# Side-chain preferences at the surface of a DUF488 domain

A tryptophan stands out in the site examined here, as the only strand residue in a patch otherwise built from loops and helices. The target is a DUF488 domain-containing protein from an Acidimicrobiia bacterium, and the binder is a 94-residue minibinder. All structures and effects described here are computed, and none rests on a binding measurement.

Target sequence: MQVLFTIGHGTLSIDDLVRNLNAHGVRTVLDVRAQPHSSRAPDYNKSELEGELVAAGISYRWMGDHLGGRPIRAGEPAPIDDPDRLAAGITEATGLARGATSALLCAELDPTHCHRTTALAPRFEDAGFTVVHILADGSERTHQPTLGL

Starting binder: MNIDYAIEAPKRAGFRLLNSAILPNDEGGDPDAPPFLQLAYQHKDKPDRFIVVNIFEGSDPTFLMIYDAREREMSDYPLGAEAAVIAAIERAAR

Structure prediction before any mutation:
Amino acid sequence: MQVLFTIGHGTLSIDDLVRNLNAHGVRTVLDVRAQPHSSRAPDYNKSELEGELVAAGISYRWMGDHLGGRPIRAGEPAPIDDPDRLAAGITEATGLARGATSALLCAELDPTHCHRTTALAPRFEDAGFTVVHILADGSERTHQPTLGL
Amino acid sequence: MNIDYAIEAPKRAGFRLLNSAILPNDEGGDPDAPPFLQLAYQHKDKPDRFIVVNIFEGSDPTFLMIYDAREREMSDYPLGAEAAVIAAIERAAR
């Protein structure tokens, strides 16, 4: 049985993010933000985040082009609303996660308010993963299955 | 800040405007944040190359993203450094 972690960055410092990732043995971050940018927390802009994670020995992969919860650009559906793109993204992400302990990264701290819970976690569970949410304080919560409504 | 160069430089470099939209600014959890304007460009000759300009009111920094859909690469640039942004746009066009 394999575990897939998720983590929301909010306004956590990069040091706190890295500490939480290390505490759970995460070696790869899969960034599922369609636009990997945060005006409020600029350290989470893609180049800054990738540099800090690599310096900490954690691999970074942007997957928001396939697993993002909103359009990359105006006039297109969100990647999670495109079945072929979502399926390809899940295949790639599960392959990466089988090779190294991985965490999905999105902006929202509360997993219940994020596409990682509503759209992504069920797909990873179907692929044989137990999904575990790393909370802002470093504690964890196993993903609650959706009701299927 | 004057962002006209970021609107015009993609056109000069061979990108065309595909779409513009007013989008919700829900990043960071502030439900009262004003929406932002997004401009999306595609290179005329290289259909997998895009530029996205996100234009905010107030203190939020306006930024530009360069996206290569084939190589699956995304880079972001705050619009304070005009020469660096123009150079990045020109590199993306090549």

The binder meets the target with five strands and their loops. Each variant makes a single edit to the incumbent, the best design so far, and is compared with it. Edits always refer to binder residues.

## 1. M74->R

M74->R, on strand 5, is predicted to weaken binding greatly. The methionine lies against target P36 and W62, and its backbone hydrogen-bonds to target K46. Arginine touches all three but loses that bond, while binder N54 and M65 lose their hold on target Q35. A positive charge probably fits poorly between nonpolar rings and a lysine. The starting design remains the incumbent.

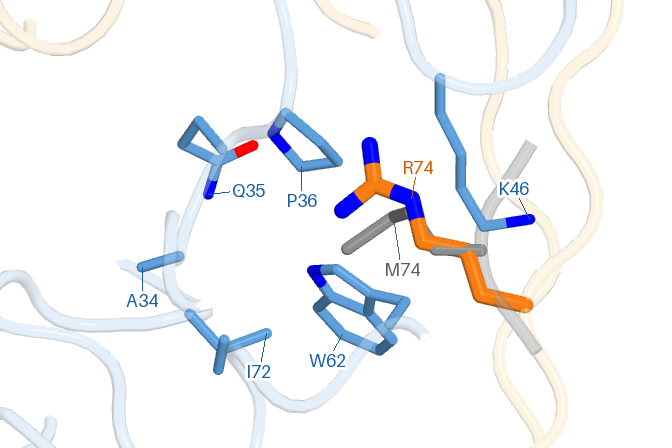
M74->R near target P36, K46 and W62, with the old side chain gray, the new one orange and target residues blue. Each close-up shows one of several predicted models, with close polar atoms joined by dashes; the discussion ignores those that don't recur across predictions.

## 2. N19->E

With N19->E, on strand 1, predicted affinity is higher. Asparagine hydrogen-bonds to the backbone of target A74, whereas glutamate simply rests against that residue, and binder Y67 loses contact with target D65. These contacts do not explain the gain. The variant becomes the incumbent.

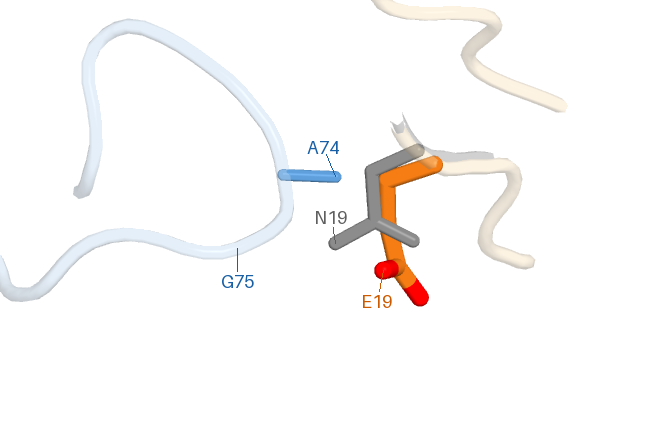
N19->E beside target A74 and G75.

## 3. E19->V

Editing the same position again, E19->V leaves computed binding about level. Valine touches target A74 as glutamate does, and binder Y67 regains target D65. Since a small nonpolar residue serves equally well, the earlier gain may owe more to removing asparagine than to adding charge. E19 stays.

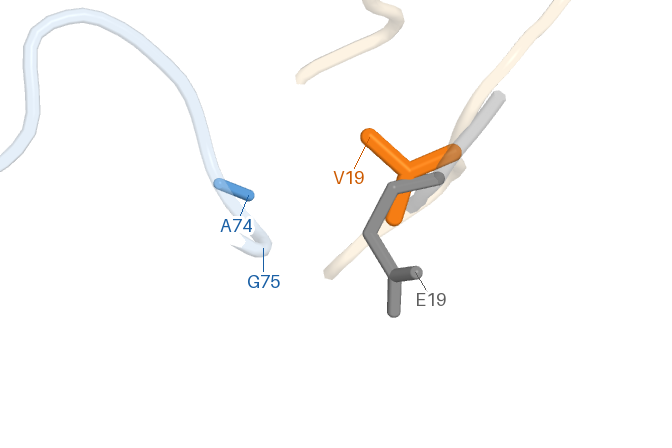
E19->V beside target A74 and G75.

## 4. Y67->F

Computed binding goes down with Y67->F on strand 4. Both rings lie against target W62 and I72, and new bonds from binder P24 and E27 to target R70 do not compensate. The edit removes only a hydroxyl, which suggests that a polar group on the ring suits this spot near target D65, although no hydrogen bond from it is modelled. Tyrosine is retained.

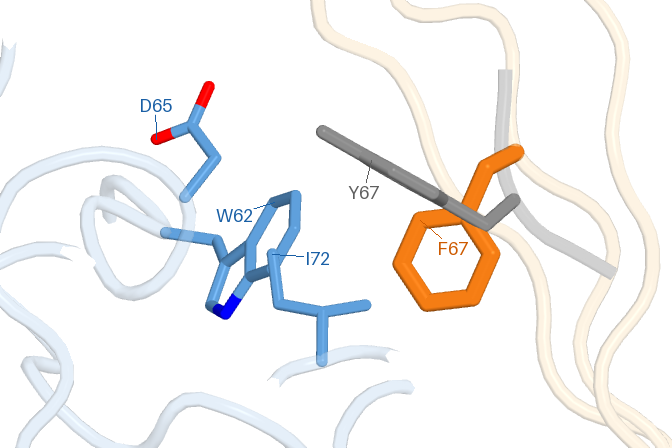
Y67->F among target W62, D65 and I72.

## 5. F56->Y

On strand 3, F56->Y is predicted to be harmless, though no improvement. Either ring only grazes target S39, so the added hydroxyl apparently has little to engage. The incumbent stands.

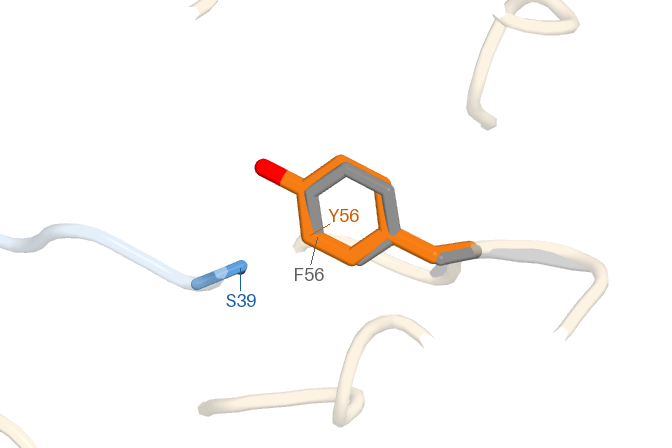
F56->Y near target S39.

## 6. N54->R

The variant carrying N54->R, also on strand 3, underperforms in silico by a wide margin. Asparagine hydrogen-bonds to target Q35. Arginine preserves that bond and adds one to target H37, while binder Q38 loses its bond to the backbone of target A74. Accommodating the long, flexible side chain may disturb the surrounding fit. The edit is dropped.

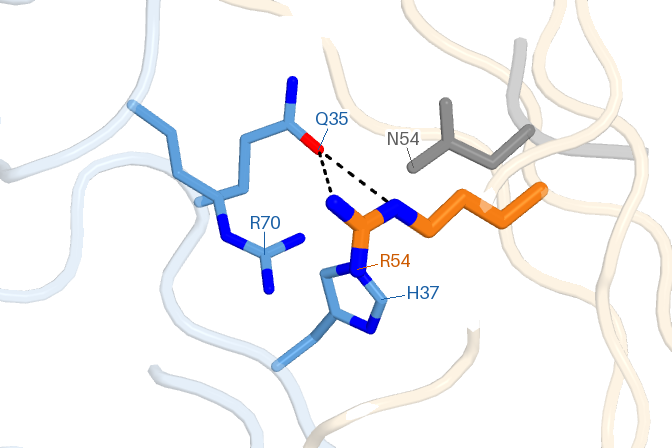
N54->R with target Q35, H37 and R70.

## 7. N54->Q

The more conservative N54->Q also gives much lower predicted affinity. Glutamine abandons target Q35 to touch and hydrogen-bond with target H37, and the link from binder Q38 to target A74 again disappears. Glutamine is neutral, so charge cannot explain both results; reaching toward H37 is a more plausible shared cause. N54 stays.

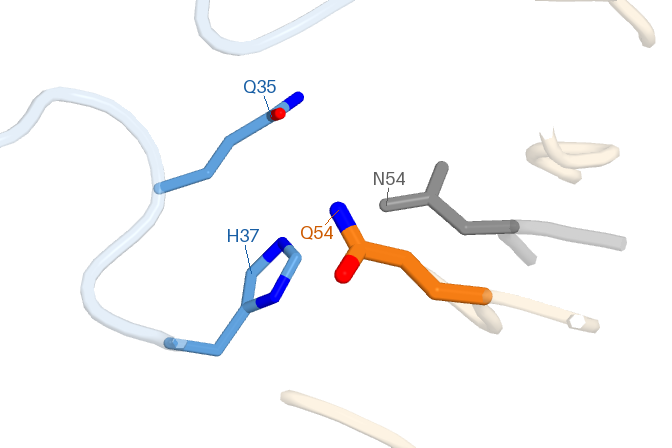
N54->Q between target Q35 and H37.

## 8. P61->N

In the loop before strand 4, P61->N makes no appreciable difference to computed binding. Proline touches target S39. Asparagine keeps that contact, reaches target P42, and hydrogen-bonds to target H37, N45 and the S38 backbone. The new bonds may only repay the cost of displacing water and losing proline's rigidity. The edit is not adopted.

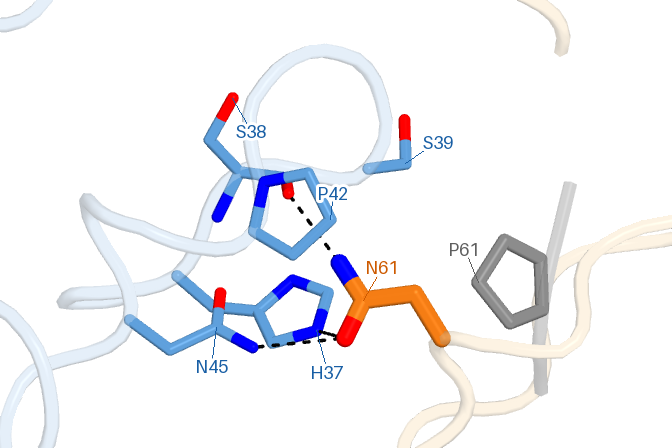
P61->N among target H37, S38, S39, P42 and N45.

## 9. F63->Q

F63->Q, on strand 4, is predicted to strengthen binding greatly. Both side chains lie against target H37, and the contacts that change are elsewhere. Binder E19 trades target A74 for a salt bridge with target R73, binder L23 meets A74, and binder E27 moves from target S38 to R33. Binder M65 leaves target Q35.

A slimmer, polar side chain may suit the histidine and its polar neighbours better than a phenyl ring, letting the binder settle differently. This variant, which also carries E19, becomes the incumbent.

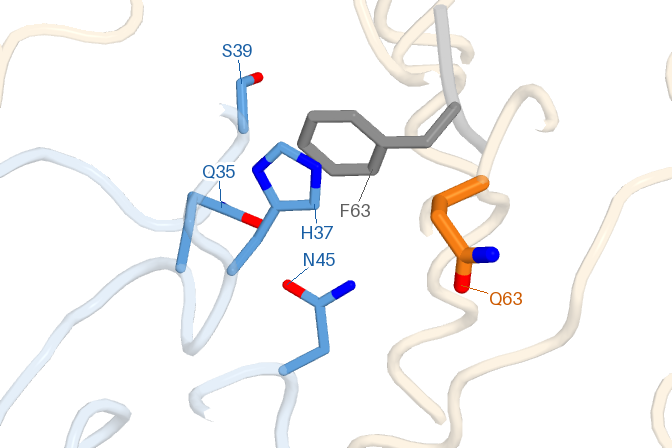
F63->Q with target Q35, H37, S39 and N45.

## 10. S59->E

Predicted affinity is essentially unchanged by the loop edit S59->E. Serine already hydrogen-bonds to target H37 and S39. Glutamate repeats those bonds with more surface contact, while binder F56 loses target Q35. The short side chain seems sufficient, and it is kept.

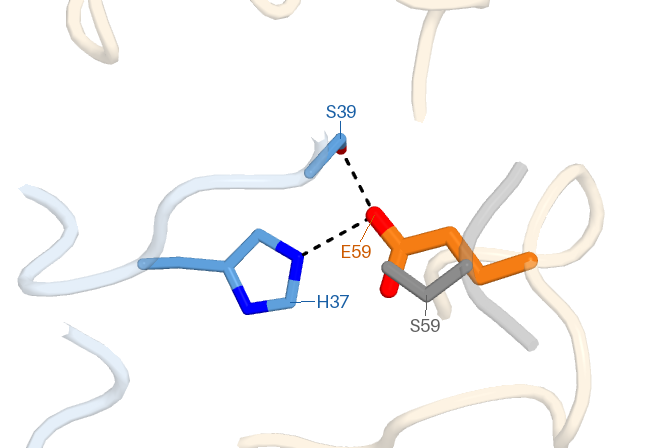
S59->E beside target H37 and S39.

## 11. E27->D

The variant with E27->D, in the loop after strand 1, matches the incumbent in silico. Glutamate lies along target R33, A34 and R70 and hydrogen-bonds to the backbone of target A34 and Q35. The shorter aspartate instead bonds to target S38, S39 and R40. This arginine-flanked stretch appears to offer an acidic residue alternative places to settle. E27 remains.

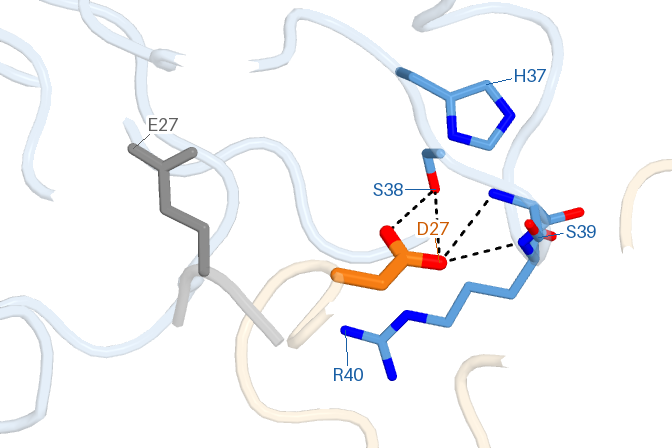
E27->D near target H37, S38, S39 and R40, with the old binder superposed on the new pose.

## 12. R72->Y

R72->Y, on strand 5, is predicted to be neutral. Arginine forms salt bridges with target D65 and E92, and both touches and hydrogen-bonds to target H66. Tyrosine gives up those bonds and rests against D65 and H66. Either the ring contact compensates or the salt bridges contribute little. The incumbent is unchanged.

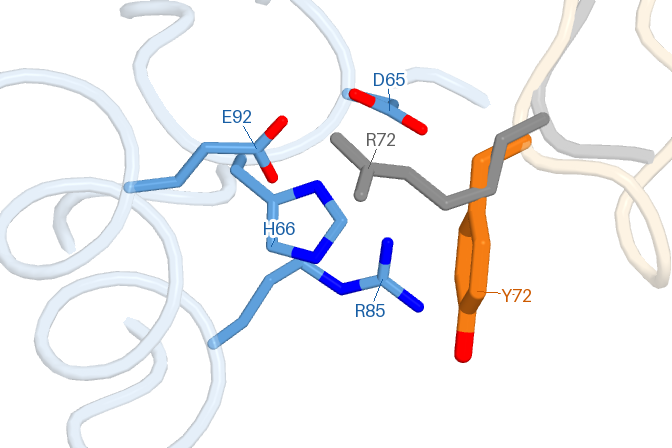
R72->Y among target D65, H66, R85 and E92.

## 13. F56->Y

Repeated on the present incumbent, F56->Y again has no clear effect on computed binding. The strand 3 phenylalanine now lies against target Q35 and H37, and tyrosine retains only H37. Even in this closer setting, the hydroxyl finds no modelled partner. F56 stays.

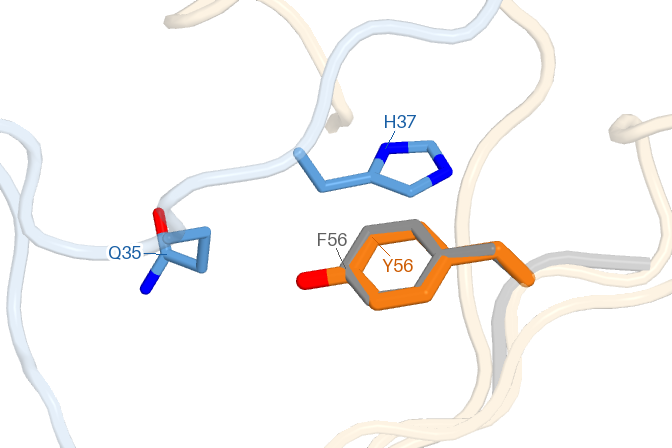
F56->Y beside target Q35 and H37.

## 14. R72->Q

Computed binding holds steady with R72->Q. Glutamine loses the salt bridges to target D65 and E92 and only brushes target W62, D65 and H66. With little contact to replace them, this result suggests that the bridges add little overall, as is common where water competes for charged groups. The edit is not carried forward.

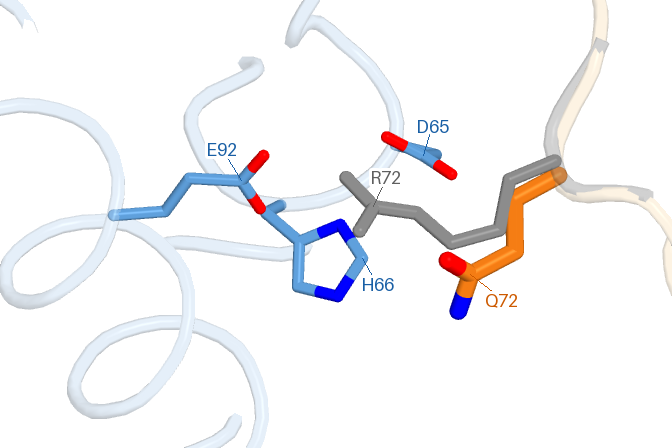
R72->Q near target D65, H66 and E92.

## 15. Y67->H

Back on strand 4, Y67->H is predicted to be neither helpful nor harmful. Histidine keeps tyrosine's contacts with target W62 and I72 but loses target D65. Together with the phenylalanine result, this points to a preference for a ring with polar character, though the two edits are made on different incumbents. Y67 is retained.

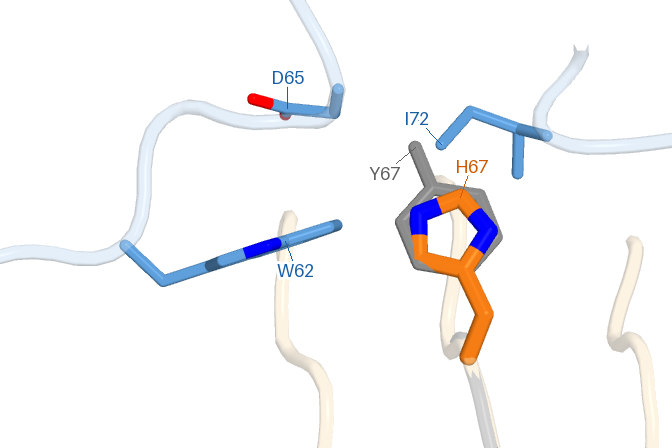
Y67->H among target W62, D65 and I72.

## 16. F50->I

F50->I, on strand 3, leaves predicted affinity about where it is. Both residues make only glancing contact with target R73, which binder V52 now also touches. An aromatic ring seems unnecessary at this marginal position. The incumbent stands.

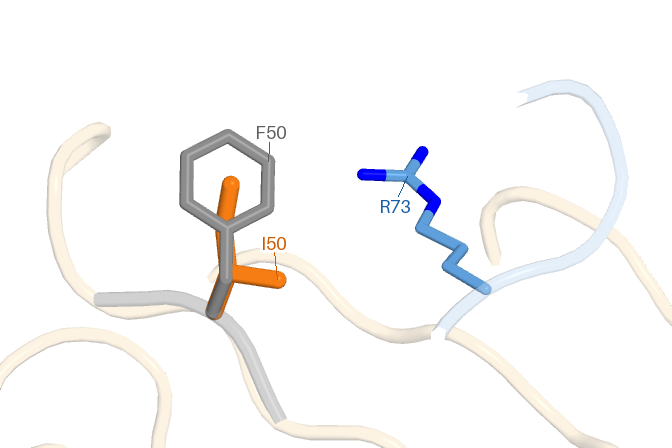
F50->I near target R73.

## 17. N54->Y

The variant with N54->Y performs on a par with the incumbent in silico. Tyrosine replaces the hydrogen bond to target Q35 with contact against that residue, and bonds to the backbone of target I72. Binder E27 loses target R33 and A34.

Neither small size nor the Q35 bond therefore seems essential. Unlike arginine and glutamine, tyrosine forms no bond to target H37, which may explain its tolerance, although the incumbent has also changed since those variants. N54 is kept.

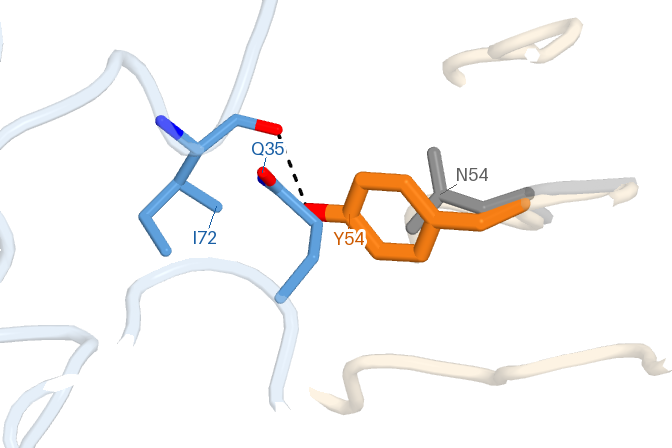
N54->Y with target Q35 and I72.

## 18. Q38->I

On strand 2, Q38->I is predicted to leave binding much the same. Glutamine hydrogen-bonds to the backbone of target I72 and A74 and lies against target R73. Isoleucine cannot make those bonds and only skims the area, and binder L23 also loses A74. The contacts do not explain this tolerance, but it cautions against blaming the lost A74 bond alone for the results of N54->R and N54->Q. Q38 stays.

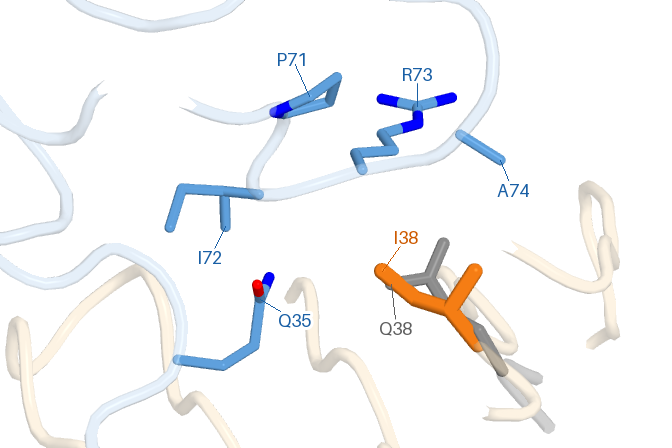
Q38->I near target Q35, I72, R73 and A74.

## The final design and what the target favors

The best design is variant 9, which carries N19->E and F63->Q. Its predicted binding is far stronger than that of the starting design, and its interface is modelled with confidence.

Final binder: MNIDYAIEAPKRAGFRLLESAILPNDEGGDPDAPPFLQLAYQHKDKPDRFIVVNIFEGSDPTQLMIYDAREREMSDYPLGAEAAVIAAIERAAR

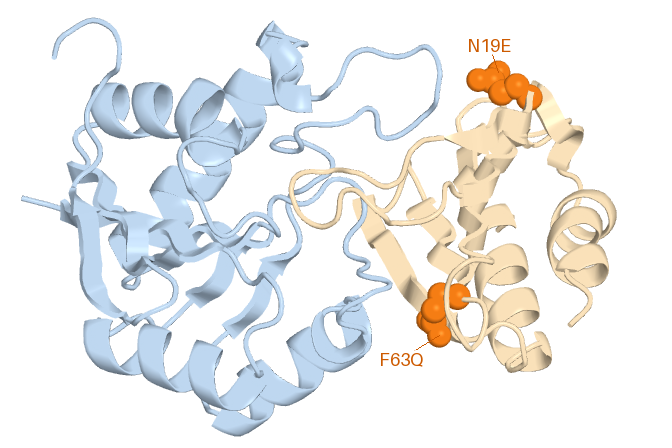
The final complex, with the target pale blue, the binder pale orange and side chains that differ from the start as orange spheres.

The predictions point to binder positions 54, 63, 67 and 74 as the main determinants of the interface. Around target W62, they favor uncharged methionine at 74, against target P36, and a ring with a polar group, tyrosine or histidine, at 67. Along the target loop bearing Q35 and H37, they favor glutamine at 63 and asparagine at 54, where tyrosine is also tolerated. Near target A74, position 19 is favored as glutamate, with valine comparable on the earlier incumbent.

Positions 27, 38, 50, 56, 59, 61 and 72 accept the substitutions tried, and neither adding nor removing hydrogen bonds there shifts predicted affinity appreciably. The predictions advise against arginine at 74, arginine or glutamine at 54, phenylalanine at 63 or 67, and asparagine at 19.